The target is a conserved domain protein from Methylocaldum marinum.

Target sequence: MIVFFAVFLLAGCSSKEKTTLKEALLAKFKDDSDLKDYKLDPETIADCVVSEIGNALPGFAGDPRRDQYFEAYTRFVNAKSPADAEKAVADYQHLFGSIKEARHAALSVTDHVMTCMGKGVAMAGDDKAEGN

Starting nanobody binder, numbered sequentially along the chain: QVQLQESGGGLVQAGGSLRLSCAASGIAISIGQVAWYRQTPGKQRERIAIISRTGVTLYVDSVKGRFTISRDDAKNTMYLQMNSLIPEDTAVYYCNLRRFEGLIEEEFWGRGTQVTVSS

Backbone model:
Amino acid sequence: MIVFFAVFLLAGCSSKEKTTLKEALLAKFKDDSDLKDYKLDPETIADCVVSEIGNALPGFAGDPRRDQYFEAYTRFVNAKSPADAEKAVADYQHLFGSIKEARHAALSVTDHVMTCMGKGVAMAGDDKAEGN
Amino acid sequence: QVQLQESGGGLVQAGGSLRLSCAASGIAISIGQVAWYRQTPGKQRERIAIISRTGVTLYVDSVKGRFTISRDDAKNTMYLQMNSLIPEDTAVYYCNLRRFEGLIEEEFWGRGTQVTVSS
Repeated sequence: MIVFFAVFLLAGCSSKEKTTLKEALLAKFKDDSDLKDYKLDPETIADCVVSEIGNALPGFAGDPRRDQYFEAYTRFVNAKSPADAEKAVADYQHLFGSIKEARHAALSVTDHVMTCMGKGVAMAGDDKAEGN
Repeated sequence: QVQLQESGGGLVQAGGSLRLSCAASGIAISIGQVAWYRQTPGKQRERIAIISRTGVTLYVDSVKGRFTISRDDAKNTMYLQMNSLIPEDTAVYYCNLRRFEGLIEEEFWGRGTQVTVSS
């Protein structure tokens, strides 16, 4: 019985909301033509984007609002239309402090994607075989 | 209302340089990613350079080291500096703006400018 308790504690170390965000990003990325064109691994990019979002959040790692932020970003990622995206922005405006700041957060998703793609290309596409 | 207008194309000898400009009106380029595409007859339009809102750049291998994309958000204009041109660079060049909300994108295109590189 003690072994199950220890396993249960390890399973509780990651945020469900953070994991849900990664899965939403991965679903969008695995058929993405930009990632294919640059030969970038969708899971690696999704992990990077979640990390970039987490690093941009206000407060520290223990902030009780971090899960709500990951939930909001998941809504931004999963939006199916401009109207749906604006509804997600409006639904989370209180979390970001204003509708303007919530909209800026929604706009920032692709900034993080581009940051992560740039990092991935620099690491993977370093074909500097000078000898040709 | 939204217009992207390319300029700076033309005829140039191999080894030469051109600077393309794309002025936007009716929309601020600061809201999105900007890119240059090119197309030769009978082929698909190819994105050759992109620059993000935060200045991250990506290039296809065929133009790396020769072409430089840039943006001036205050002038609402994007640029492509094209150096060491070769005849294979002959194409119609298009500027492109993509705005995002989450991952929802809206895309705007210029009308294109011809670049012809003679040997």

Every structure and outcome described here is computed from a model of the binding interface, and none is measured.

The first variant combines R53->N in the binder's CDR2 with I104->M in its CDR3. R53 lies against target D111 and forms a salt bridge with it, while I104 rests on the target stretch A79, K80, S81 and P82. Predicted binding is greatly reduced. The binder has no reliable placement, so its new contacts cannot be read. Removing the positive charge opposite D111 is a plausible cost, but the two swaps cannot be separated.

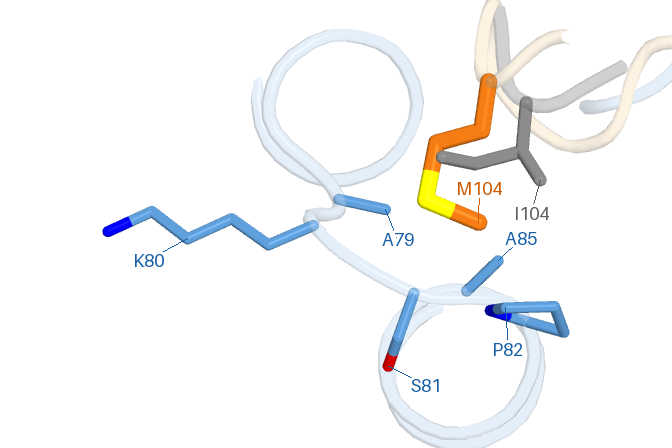
I104->M beside target A79, K80, S81 and P82, with the old side chain gray, the new one orange and target residues blue. The close-ups each come from a single predicted structure, whose polar contacts are dashed; the text follows the consensus of the predictions, so the two can differ.

The next variant pairs Q33->W in CDR1 with L58->Y in CDR2. Both original residues touch target M114, and L58 also meets target Y38, M117 and V121. The modelled interaction gets much weaker, and no dependable arrangement of the complex emerges. Two larger aromatic groups may crowd the surface around M114, though either alone could be responsible.

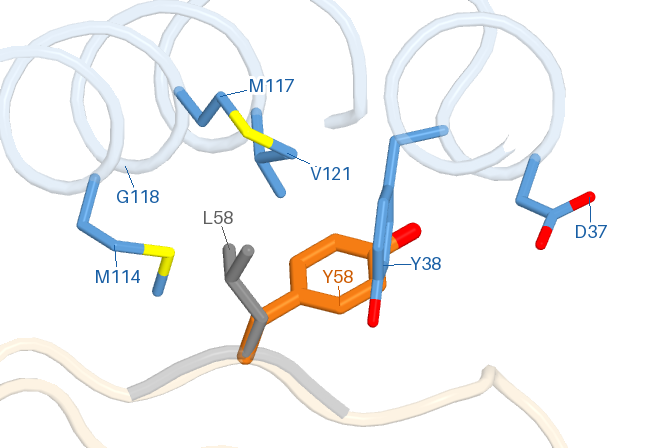
L58->Y, laid onto the parent's pose, near target Y38, M114, M117 and V121.

Q33->Y alone replaces the binder glutamine that leans on target M114. This swap is predicted to be very harmful. The tyrosine only grazes target D34 and does not keep the M114 contact, which suggests that a rigid ring cannot settle where the slimmer, flexible glutamine does.

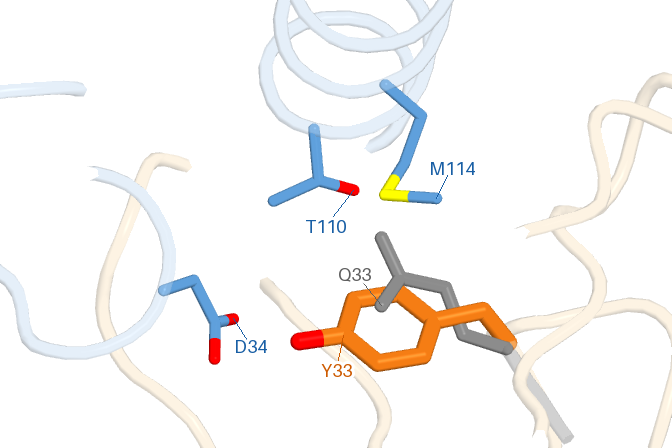
Q33->Y with target D34, T110 and M114.

L58->T puts a short, polar side chain in place of the binder leucine that sits among target Y38, M114, M117 and V121. Expected affinity falls sharply. The model cannot place the binder with any certainty. Threonine probably lacks both the reach and the nonpolar surface to cover this hydrophobic patch.

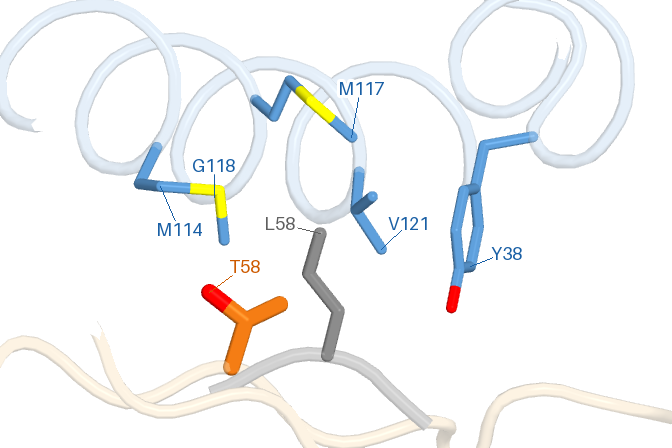
L58->T facing target Y38, M114, M117 and V121.

I104->V trims one carbon from the CDR3 residue lying on target A79, K80, S81 and P82. Predicted binding is improved, and this variant becomes the parent sequence. Valine touches the same residues, so the contacts do not explain the gain. The smaller branched side chain may simply sit more easily where the target's loop runs into a helix.

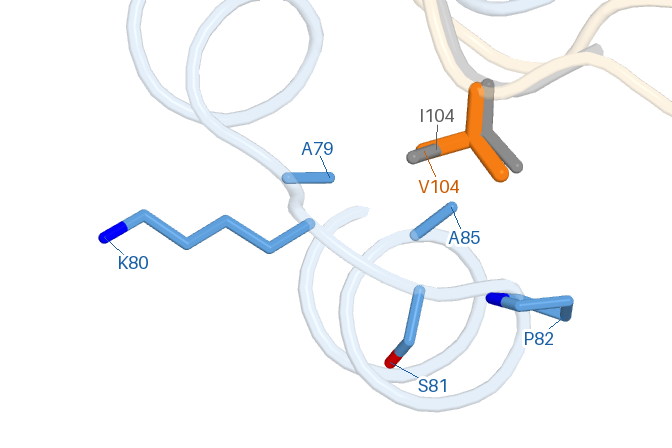
I104->V against target A79, K80, S81 and P82.

On this new parent sequence, I50->F enlarges a CDR2 residue that contacts target M114. The result is a far weaker modelled interaction. Phenylalanine keeps M114 and reaches target Y38, but binder L58 loses its contact with M114, and binder E101 loses one with target V89. The ring seems to win its extra contact by disturbing packing elsewhere.

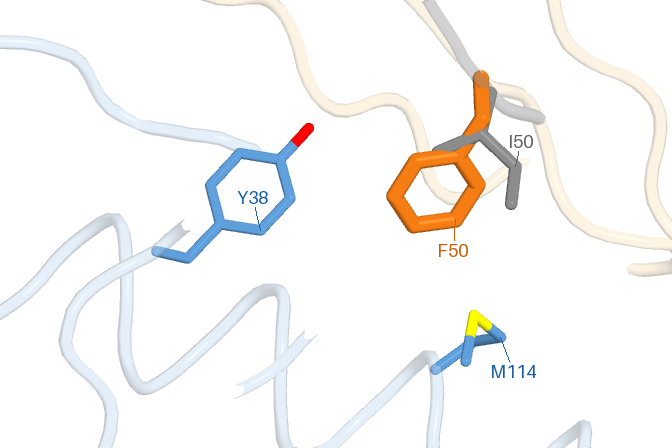
I50->F next to target Y38 and M114.

E101->L changes a CDR3 glutamate that touches target A85, E86 and V89, with its negative charge close to that of E86. The swap is expected to enhance affinity, and it joins V104 in the parent sequence. Leucine preserves those contacts and adds target A106 and L107. It likely helps in two ways, by removing repulsion between the acids and by offering a nonpolar side chain to largely nonpolar helical surfaces.

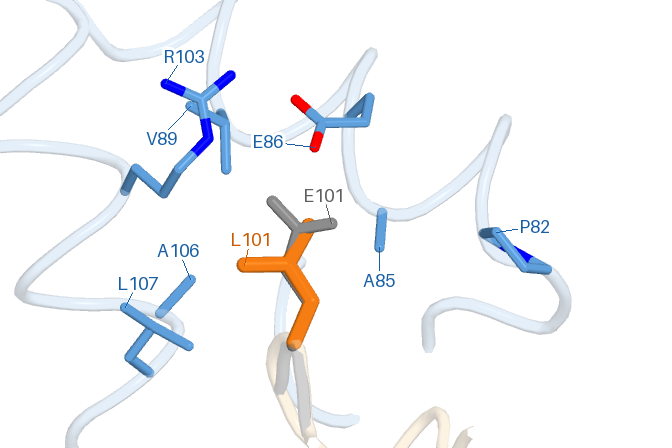
E101->L among target A85, E86, V89, A106 and L107.

G102->W adds a bulky side chain to the CDR3 glycine whose backbone hydrogen-bonds to the backbone of target A106. Predicted binding drops steeply. Tryptophan reaches target L25, K28, F29, V77, V109 and V113, but the binder shifts: its R53 no longer packs against target D111, and its L101 leaves target A85 and E86. Even extensive new packing apparently fails to repay the disruption of the original fit.

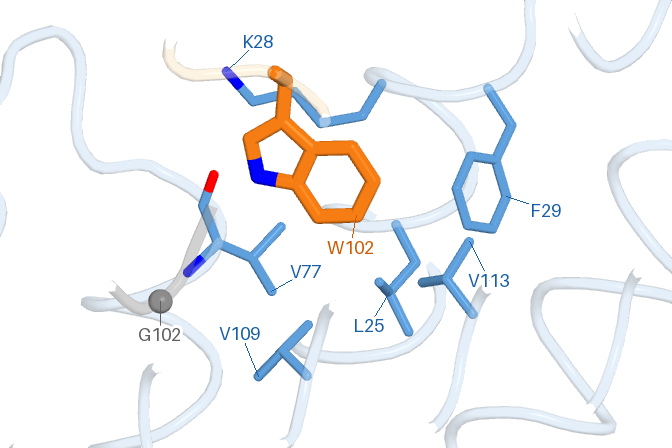
G102->W, with the parent laid onto the new pose, near target L25, K28, F29, V77, V109 and V113.

Another variant makes L58->Y together with F100->I. Binder L58 covers the patch of target Y38, M114, M117 and V121, and F100 in CDR3 rests on target T110. Together the swaps are predicted to be strongly harmful. Y58 hydrogen-bonds to the backbone of target M114 and G118 but keeps only M114 as a packing partner, while I100 still touches T110. Binder R98 loses its salt bridge to target D34, and binder R99 gains one to target E86 while approaching the like charge of target R103. Thinner hydrophobic packing may outweigh the new polar bonds, although neither swap is tested alone.

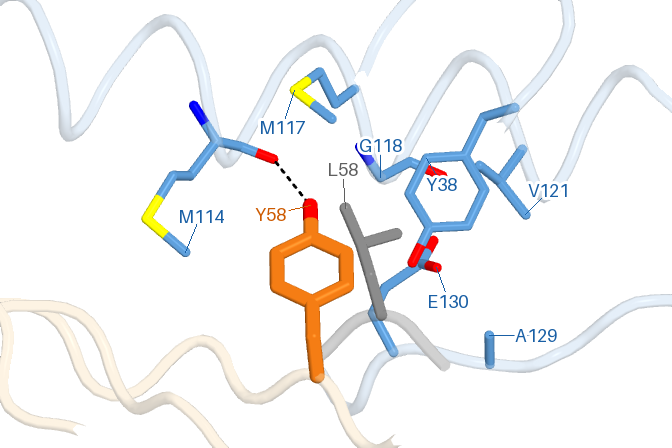
L58->Y with target Y38, M114, M117, G118 and V121.

V56->T and F100->Y each introduce a hydroxyl group, at binder positions that touch target M114 and T110 respectively. The modelled interaction weakens greatly. Both new residues keep the same partners, so the contacts offer no explanation. One possibility is that the hydroxyls are partly withdrawn from water without finding hydrogen bonds in return.

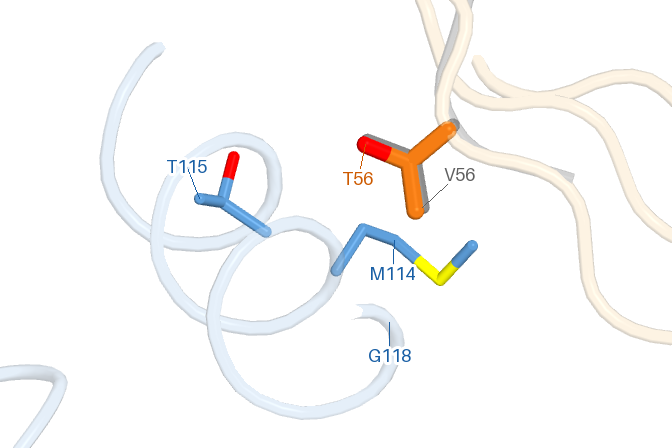
V56->T beside target M114, T115 and G118.

V104->Y places an aromatic ring where the binder's valine meets target A79, K80, S81 and P82. This is expected to reduce affinity. Tyrosine holds on to K80, S81 and P82 but gives up A79, and neighbouring binder L103 gains a backbone hydrogen bond with target F76. Given valine's earlier advantage over isoleucine, the site appears to prefer a compact side chain.

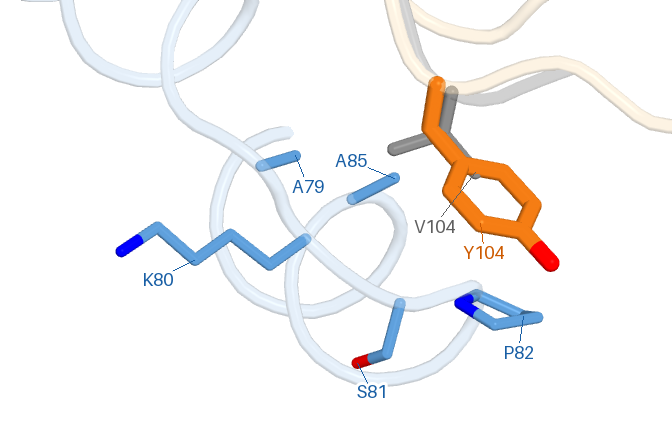
V104->Y along target A79, K80, S81 and P82.

L58->T returns, now in a parent sequence carrying L101 and V104, where binder L58 still contacts target Y38, M114, M117 and V121. Predicted binding is again much reduced, with no trustworthy placement of the binder. The gains in CDR3 do not seem to compensate for removing this hydrophobic contact in CDR2.

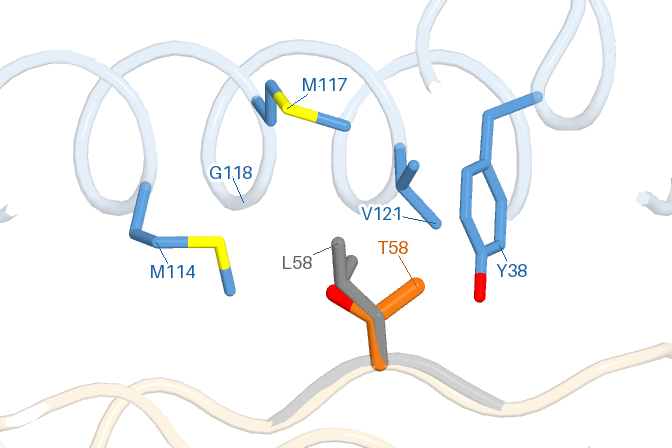
L58->T, laid onto the parent's pose, opposite target Y38, M114, M117 and V121.

The next variant couples T57->A with F100->Y. Binder T57 has no consistent contact with the target, whereas F100 lies on target T110. The modelled interaction gets weaker. A57 likewise finds no steady partner and Y100 stays on T110, leaving the loss unexplained by contacts. Both variants containing Y100 fare poorly, which casts suspicion on its hydroxyl without isolating it. The larger loss alongside V56->T hints that a polar residue at binder position 56 has a cost of its own.

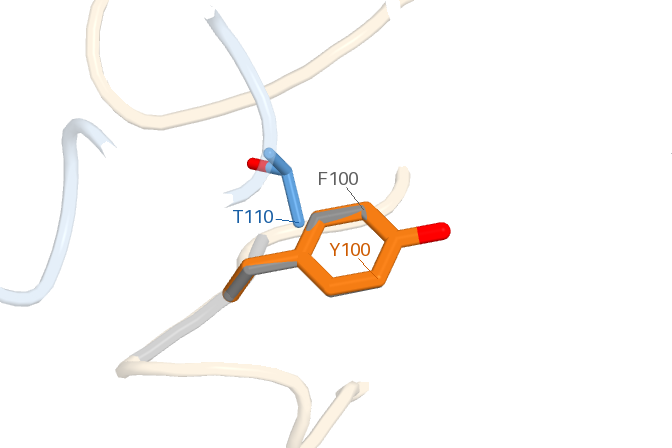
F100->Y against target T110.

G102->K puts a long, positively charged side chain on the binder glycine that pairs with the backbone of target A106. A large loss of affinity is predicted. Lysine forms a salt bridge with target D34 and the binder moves, bringing its framework R47 into packing contact with D34 and taking its L101 away from target A85, E86 and V89. Since two very different side chains both displace the binder, glycine's small size or backbone freedom is probably what this position needs.

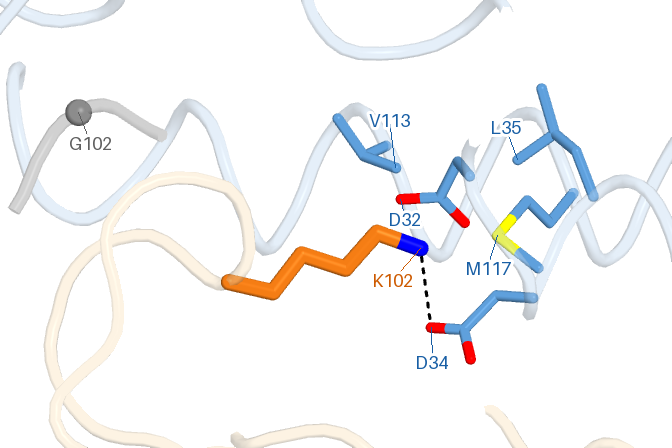
G102->K, with the parent laid onto the new pose, near target D32, D34 and L35.

R98->H replaces the CDR3 arginine that forms a salt bridge with target D34. The swap is predicted to do considerable harm. Histidine makes no lasting contact with the target. Being shorter and mostly uncharged, it is a poor substitute opposite aspartate, though it may also support the binder's loop less well.

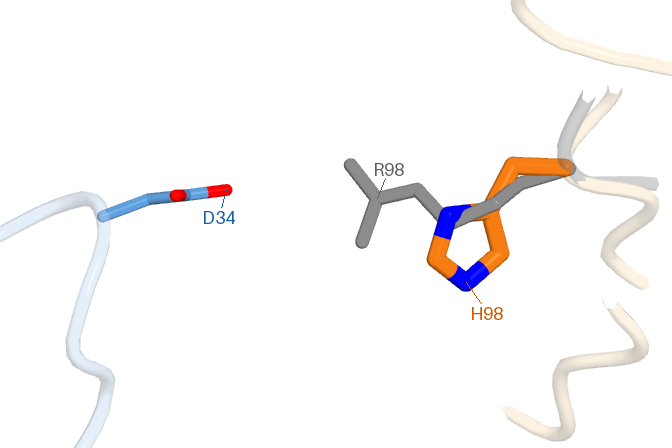
R98->H with target D34.

R99->Y and L103->F bring two aromatic residues into CDR3. In the parent sequence R99 has no steady target partner, and L103 touches target K28 and V109. The modelled interaction gets stronger, and both swaps are carried forward. Y99 lies against target L107, while F103 keeps K28 and V109 and extends to target L25, F29, V77, T110 and V113. Binder V104 also picks up target A85. Phenylalanine appears to fill the largely hydrophobic pocket that W102 reached, this time without moving the binder, but the credit cannot be divided between the swaps. The salt bridge from binder R98 to target D34 disappears, so that bond may not be the whole reason histidine fared badly there.

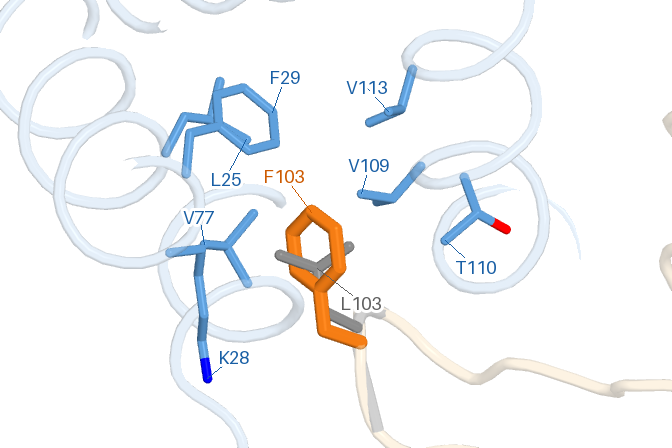
L103->F among target L25, K28, F29, V77, V109, T110 and V113.

I50->F is then combined with G102->N. Binder I50 touches target M114, and G102 makes the backbone hydrogen bond to target A106. Predicted binding is severely reduced, and the model settles on no credible pose. The result agrees with the earlier losses from added bulk at each position, although the asparagine's own share is unknown.

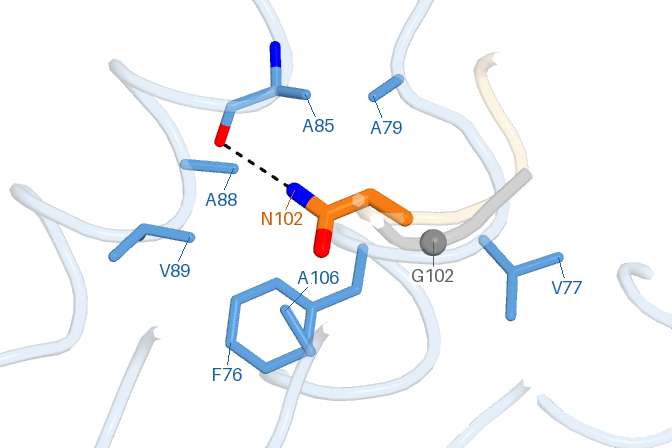
G102->N near target F76, V77, A85 and A106.

F100->W enlarges the binder ring that rests on target T110. This swap is expected to reduce affinity substantially. Tryptophan still touches T110 and gains no other partner, so the contacts do not account for the loss. Every variant replacing F100, whether with isoleucine, tyrosine or tryptophan, falls behind its parent sequence. That suggests a close match to phenylalanine's shape, though only tryptophan is tested alone.

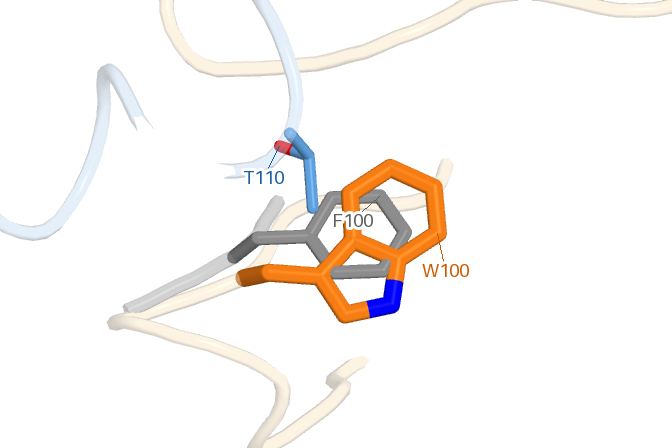
F100->W beside target T110.

The best design overall carries R99->Y, E101->L, L103->F and I104->V, all in CDR3. Its predicted binding is greatly improved over the start, and its interface is modelled with confidence.

Final sequence: QVQLQESGGGLVQAGGSLRLSCAASGIAISIGQVAWYRQTPGKQRERIAIISRTGVTLYVDSVKGRFTISRDDAKNTMYLQMNSLIPEDTAVYYCNLRYFLGFVEEEFWGRGTQVTVSS

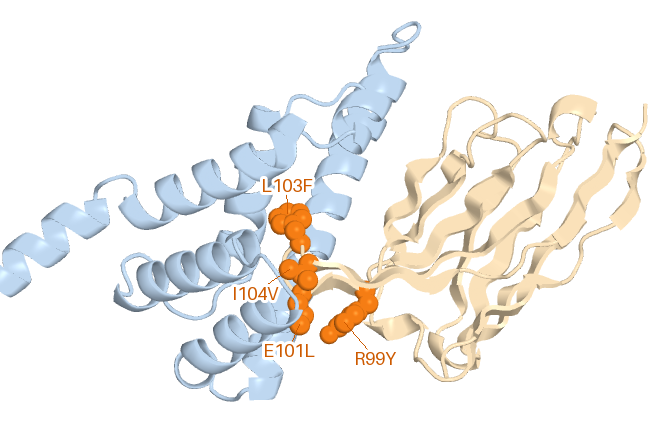
The whole final complex, with the target pale blue, the binder pale orange and the side chains that differ from the start as orange spheres.

Against this target, the predictions favor a largely nonpolar CDR3 tip with closely matched side-chain sizes. Binder position 101 does better with leucine than with an acid beside target E86, and position 104 suits a compact valine on target A79 to P82. Binder Y99 and F103 are favored as a pair, the first on target L107 and the second in the pocket lined by target L25, F29, V77, V109 and V113. Between them, binder F100 is best kept on target T110, and G102 is best left as glycine, bonded to the backbone of target A106.

Elsewhere, the predictions favor keeping the starting residues. Binder Q33, I50, S52, V56 and L58 surround target M114 with small or medium side chains, and the leucine also covers target Y38, M117 and V121. Binder R47 and R53 supply positive charges for target D34 and D111 respectively, and arginine is preferred to histidine at binder position 98. The changes to avoid are aromatic bulk around target M114, polar replacements for the binder's nonpolar packing residues, larger rings at binder positions 100 and 104, and side chains at position 102. In these models, new contacts do not pay when they displace the packing already in place.